Q: The target is a DUF4248 domain-containing protein from Bacteroidaceae: MINGQKEQAEQEFRLRTYKKNELAMMYFPDVSKAAASRNFRRWIRNCPPMMKELDAMGYDKNRQYLLKAEVAVIVKHLGEPF

The starting antibody Fv, with heavy (HC) and light (LC) chains each numbered sequentially, is: VH: QVQLVQSGAEVKKPGSSVKVSCKASGGDSNINNLSWVRQAPGQGLEWMGWINGYNIPTNYAQKFQGRVIITADESSNTAYMELNSLKSEDTAVYYCAKADHYPGGDDDSDVVKLKVIWGQGTMVTVSS VL: DIVLTQTPLSLPVSLGDQASISCRSSQSLVGSRLRSRLHWYLQKPGQSPKLLIYKVSKRSSGVPDRFSGSGSGTDFTLKISRVEAEDLGVYFCSQLDHSNRITFGAGTKLELK

A: Every structure and outcome here is a computational prediction, not a laboratory measurement.

Q: The first trial is LC N100->R, in CDR-L3, where the asparagine rests against target F82. Is the prediction a stronger binder, a weaker binder or no change?

A: A stronger predicted binder, which becomes the running best. The arginine also lies against target F82, so the contacts alone don't explain the gain. Its flat, positively charged tip may suit the aromatic ring better than a small amide does.

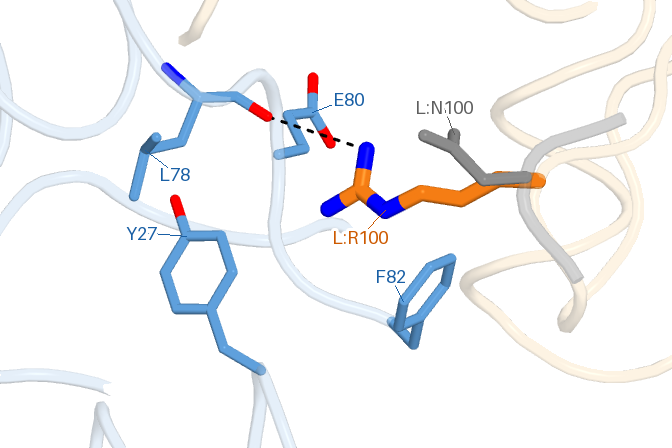
LC N100->R, with the old side chain gray, the new one orange, and target Y27, L78, E80 and F82 blue. The close-ups each come from a single predicted structure, whose polar contacts are dashed; the text counts only contacts that most of the models share.

Q: LC R35->Q changes a CDR-L1 residue with no lasting target contact. Is predicted binding lost?

A: No, it's predicted to be preserved, and the running best stays. The glutamine meets target E12, but a neutral amide beside that glutamate apparently adds little.

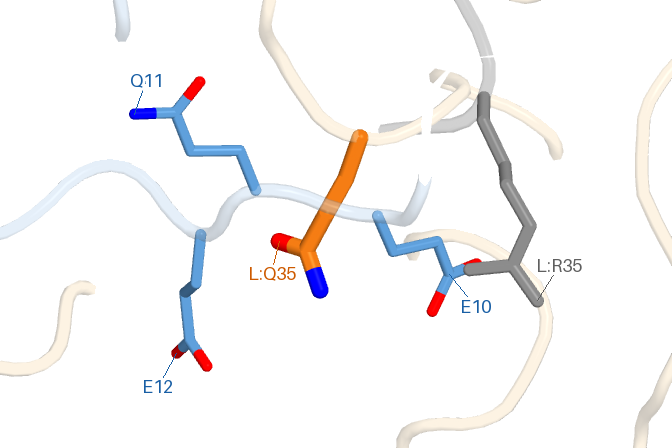
LC R35->Q near target E10, Q11 and E12, with the old binder overlaid on the new pose.

Q: LC R33->Y and LC R100->L replace arginines that both touch target F82. True or false: the pair would boost predicted affinity.

A: False; predicted affinity goes down, so neither is kept. Both new side chains still touch target F82, and the leucine also reaches target W43, while HC Y54 loses target P48. Positive charge may matter more here than extra hydrophobic surface, though the mutations' effects can't be separated.

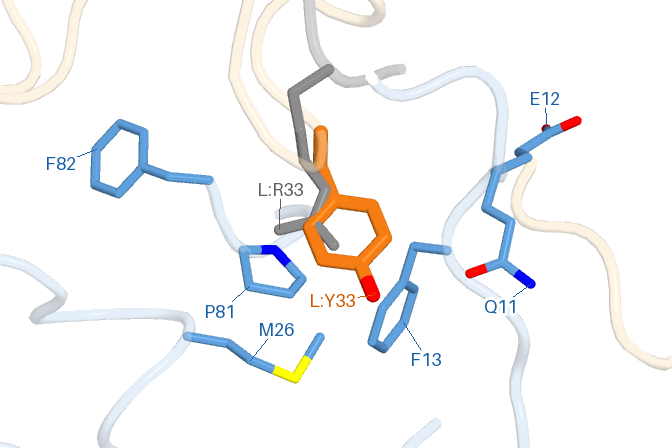
LC R33->Y among target Q11, E12, F13, M26, P81 and F82.

Q: Next come HC D110->V and LC R35->I. The aspartate, in CDR-H3, forms a salt bridge with target R14 and meets target L15 through packing and a backbone hydrogen bond; the arginine has no regular partner. Does the modelled binder get weaker?

A: Yes, it's modelled as weaker, and the pair is dropped. The valine retains only the backbone bond. The isoleucine lies along target E10, Q11 and E12, and its loop gains hydrogen bonds there. Those additions seem not to repay the lost salt bridge, although either mutation could contribute.

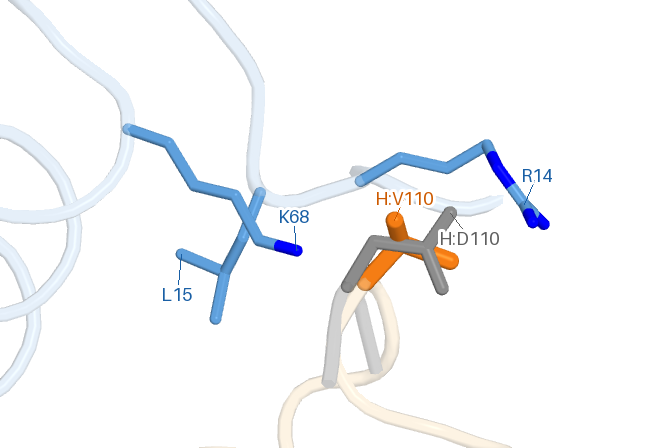
HC D110->V beside target R14, L15 and K68.

Q: HC Y54->H comes with HC S109->V. The tyrosine, in CDR-H2, covers target C47, P48 and P49, and the serine, in CDR-H3, hydrogen-bonds to target K68. Stronger, weaker or no change?

A: Weaker in the prediction, so the running best stands. Both replacements only graze the target, and the serine's hydrogen bond is gone, although HC D110 gains a salt bridge to target K68. The cost could come from poorer ring packing on the prolines, the missing serine hydroxyl, or both.

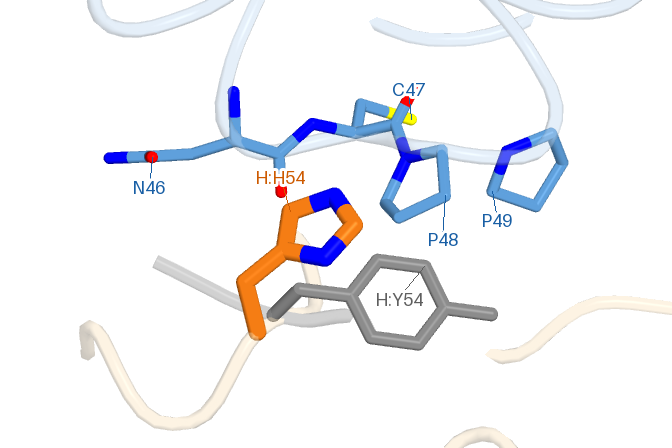
HC Y54->H beside target N46, C47, P48 and P49.

Q: What about HC N33->R with LC L29->W? The asparagine, in CDR-H1, skims the target from V75 to G79, and the leucine makes no sustained contact. Is binding lost?

A: No, computed binding holds level, and neither mutation is carried forward. The arginine settles against target H77, L78 and G79, while the tryptophan stays off the interface. Closer contact without a new salt bridge seems to bring little here.

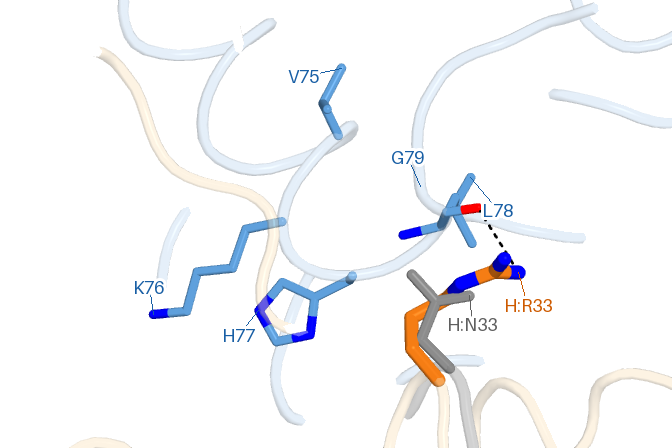
HC N33->R alongside target V75 through G79.

Q: LC R37->M replaces a CDR-L1 arginine that hydrogen-bonds to the backbone of target E80 and P81 and leans on target F82. True or false: affinity would rise.

A: False; expected affinity stays level, and the running best keeps its arginine. Methionine gives up those contacts and rests on target E80 instead. Either the hydrogen bonds are worth little or the new packing offsets them.

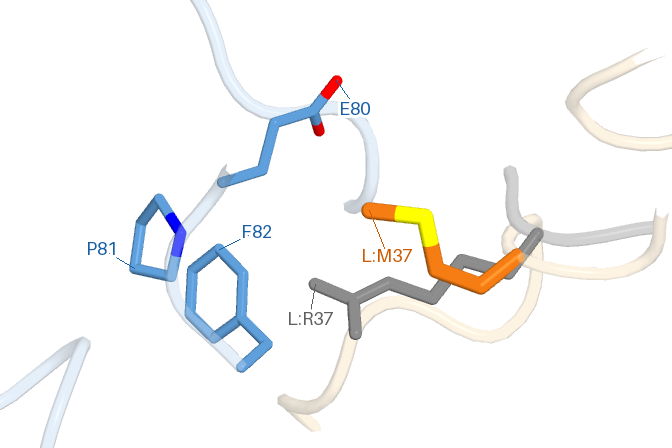
LC R37->M next to target E80, P81 and F82.

Q: HC D110->I, on its own, replaces the aspartate that pairs with target R14 and touches target L15. Would that make a weaker binder?

A: Yes, a weaker one by prediction, so the aspartate stays. The backbone bond to target L15 survives, but the salt bridge and this position's packing go, even as HC P103 picks up target L15. With no second mutation involved, this suggests that the carboxylate facing target R14 matters.

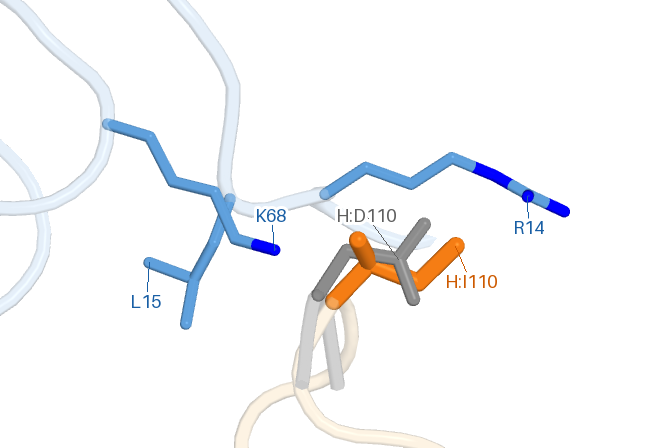
HC D110->I with target R14, L15 and K68.

Q: LC H98->F and LC R100->I both fall in CDR-L3, where the histidine brushes target F82 and the arginine sits against it. Which bin: stronger, weaker or unchanged?

A: Weaker predicted binding, and both are discarded. Each new side chain contacts target F82, so surrounding that ring with hydrophobic groups is evidently not enough. As with the earlier leucine, losing the arginine is a plausible cause, but this trial doesn't isolate it.

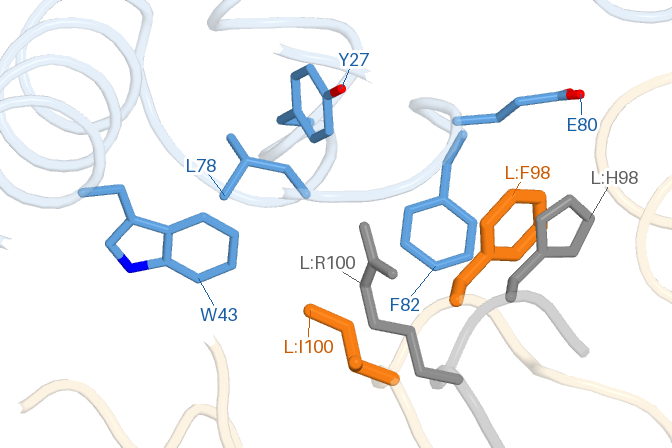
LC R100->I and LC H98->F amid target Y27, W43, L78, E80 and F82.

Q: HC P57->A is paired with HC V111->T. The proline, in CDR-H2, hardly reaches target W43, and the valine, in CDR-H3, sits at the fringe of target E12, R14 and L15. Is binding lost?

A: No, the prediction is a gain, and both join the running best. The alanine fits against target W43, while the threonine remains peripheral. HC N52 also shifts its hydrogen bond from the backbone of target H77 to that of L78. Removing proline may let the loop settle closer, but neither mutation can be credited alone.

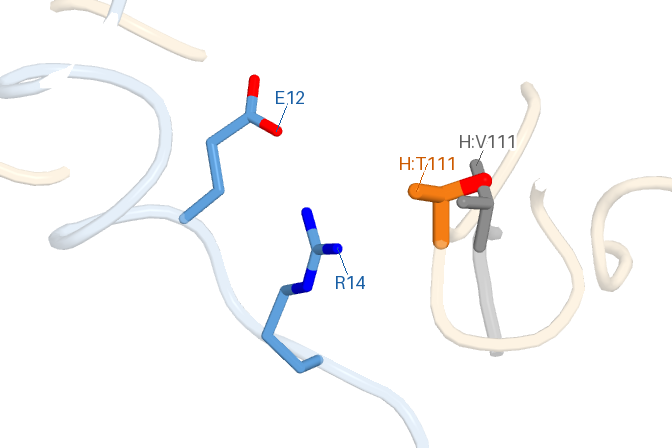
HC V111->T near target E12 and R14.

Q: HC W50->Y shrinks a CDR-H2 ring that contacts target F82. True or false: this boosts affinity.

A: False; modelled affinity is about the same, and the tryptophan is retained. The tyrosine has no persistent target contact. Nearby, HC Y54 gains target C47 and HC I56 loses target W43, so small rearrangements may balance out.

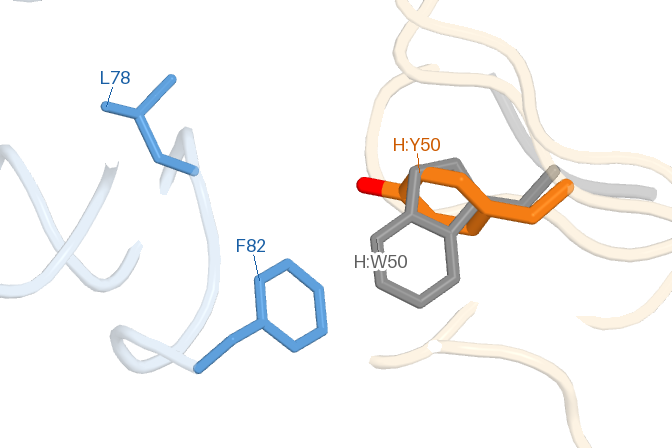
HC W50->Y with target L78 and F82.

Q: Take HC N52->Y with LC V56->I. The asparagine touches target L78 and bonds to its backbone; the valine, in CDR-L2, is off the interface. Is this a weaker binder?

A: Not weaker, just equivalent in the prediction, so the running best is unchanged. The tyrosine contacts target W43, C47 and L78 and bonds to the W43 backbone, while the isoleucine stays clear. However, HC N32 and HC N33 lose hydrogen bonds to target H77 and K76, respectively. The larger ring may gain its contacts at its neighbours' expense.

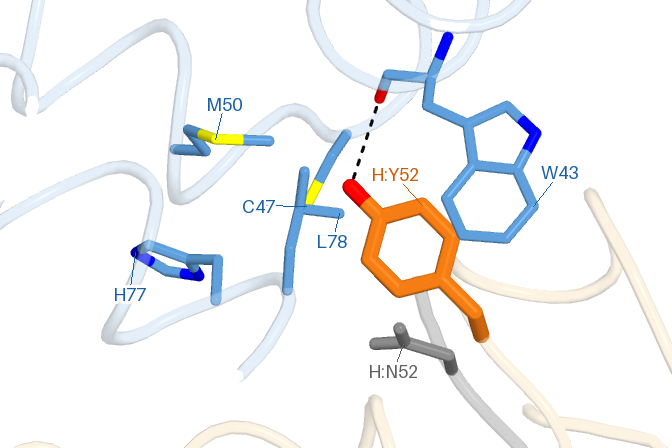
HC N52->Y among target W43, C47, M50, H77 and L78.

Q: LC S32->P and LC L96->P put prolines in CDR-L1 and CDR-L3. The serine just brushes target Q11, and the leucine has no stable target contact. Stronger, weaker or no change?

A: Weaker, as computed, and neither is adopted. Neither proline engages the target, while HC N52 loses its bond to target L78 and framework residue HC E74 leaves target P49. Local contacts don't explain this; proline's restricted backbone may distort the loops.

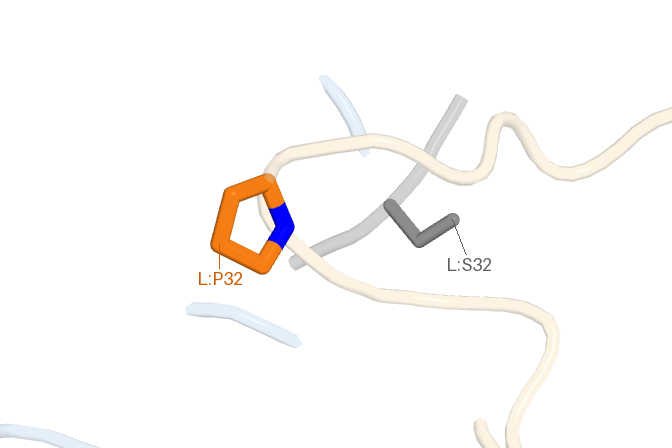
LC S32->P, with the old binder overlaid on the new pose and no target residue near enough to draw.

Q: HC S109->W replaces the serine that hydrogen-bonds to target K68. Is binding lost?

A: Yes, predicted binding declines sharply, and the serine stays. The tryptophan lies against target K68, with a backbone hydrogen bond in place of the serine's. Farther away, HC I56 loses target C47 and HC E74 loses target P49. Like valine earlier, tryptophan lacks the hydroxyl, and its bulk may also shift the binder's seating.

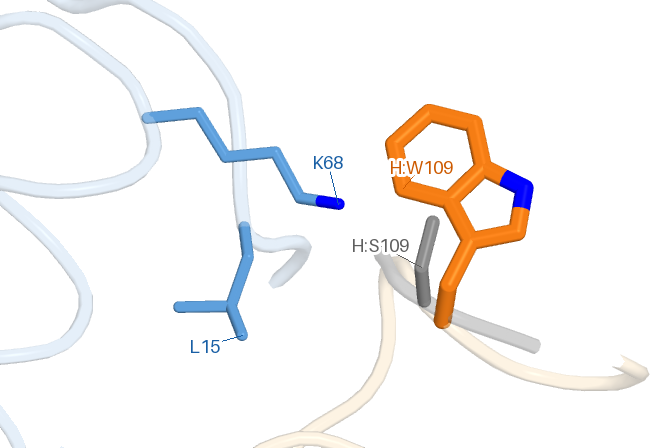
HC S109->W beside target L15 and K68.

Q: LC R100->M changes only the CDR-L3 arginine lying on target F82. True or false: affinity would go up.

A: False; expected affinity falls, so the arginine remains. Methionine still contacts target F82, but HC N52 loses its bond to target L78 and HC E74 parts from target P49. Since methionine is also long and flexible, arginine's advantage probably lies in its charged tip.

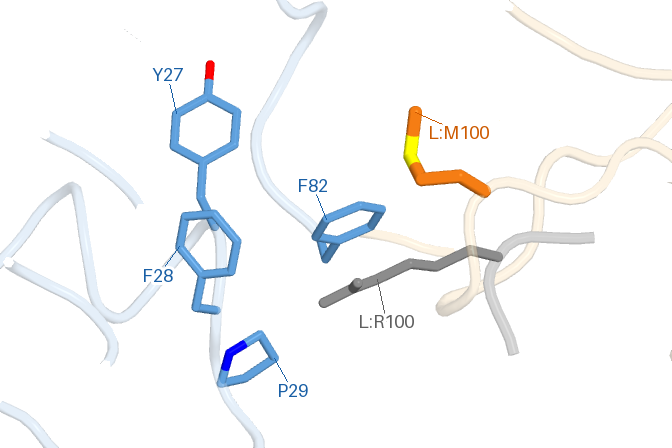
LC R100->M near target Y27, F28, P29 and F82.

Q: HC N30->M alters a CDR-H1 asparagine in glancing contact with target P49 and H77. Does it weaken the binder?

A: Not weaker, just comparable in predicted strength, and it isn't kept. Methionine makes fuller contact with both residues, while HC E74 loses target P49. One contact may simply be replacing another.

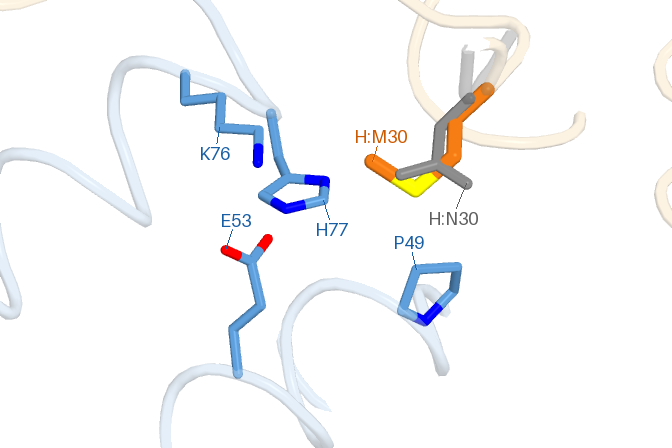
HC N30->M with target P49, E53, K76 and H77.

Q: HC D110->G and LC R100->G remove the side chains that engage target R14 and F82, respectively. Stronger, weaker or unchanged?

A: A weaker predicted binder, so the running best holds. HC G110 keeps the backbone bond to target L15 but has no salt bridge, and LC G100 scarcely reaches target F82. Both losses fit the earlier trials, and glycine's flexibility may add to the cost.

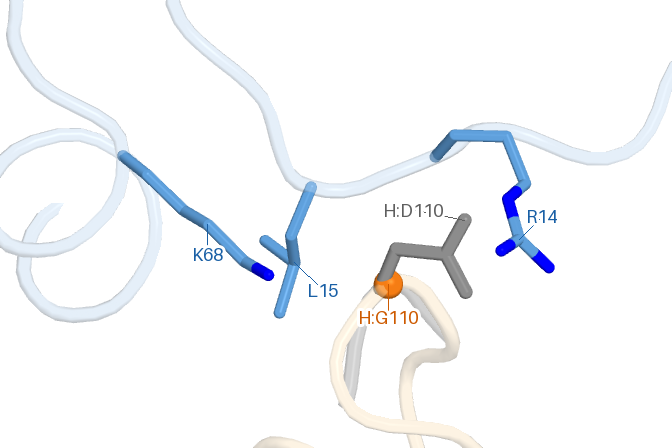
HC D110->G near target R14, L15 and K68.

Q: Which design comes out best overall?

A: The one carrying LC N100->R, HC P57->A and HC V111->T, which is predicted to bind more strongly than the start: VH: QVQLVQSGAEVKKPGSSVKVSCKASGGDSNINNLSWVRQAPGQGLEWMGWINGYNIATNYAQKFQGRVIITADESSNTAYMELNSLKSEDTAVYYCAKADHYPGGDDDSDTVKLKVIWGQGTMVTVSS VL: DIVLTQTPLSLPVSLGDQASISCRSSQSLVGSRLRSRLHWYLQKPGQSPKLLIYKVSKRSSGVPDRFSGSGSGTDFTLKISRVEAEDLGVYFCSQLDHSRRITFGAGTKLELK

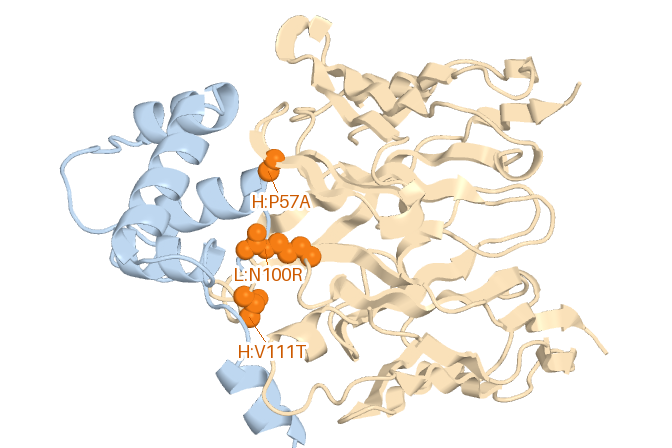
The whole final complex, with the target pale blue, the binder pale orange and the side chains that differ from the start as orange spheres.

Q: What does this target want from a binder?

A: The predictions most clearly favor arginine at LC 100 against target F82, aspartate at HC 110 opposite target R14, and a small hydrogen-bonding serine at HC 109 beside target K68. They also favor HC A57, against target W43, together with HC T111, though only the pair is tested.

Other modelled contacts surround these. HC V112 nestles among target F13, L15, V75 and E80, and HC H101 meets target V75 and G79. Salt bridges join LC K55, LC K58 and HC D28 to target E80, E12 and K76, respectively. No trial varies those binder positions, so their importance is inferred from the structure. HC Y54, on target P49, also looks worth retaining, though that rests on a paired trial.

The substitutions tried at HC 30, 33, 50 and 52 and at LC 37 are tolerated without predicted gain, even where they add contacts. The predictions argue against trading the charges at LC 100 and HC 110 for hydrophobic residues or glycine, against the proline pair at LC 32 and 96, and most of all against a bulky side chain at HC 109.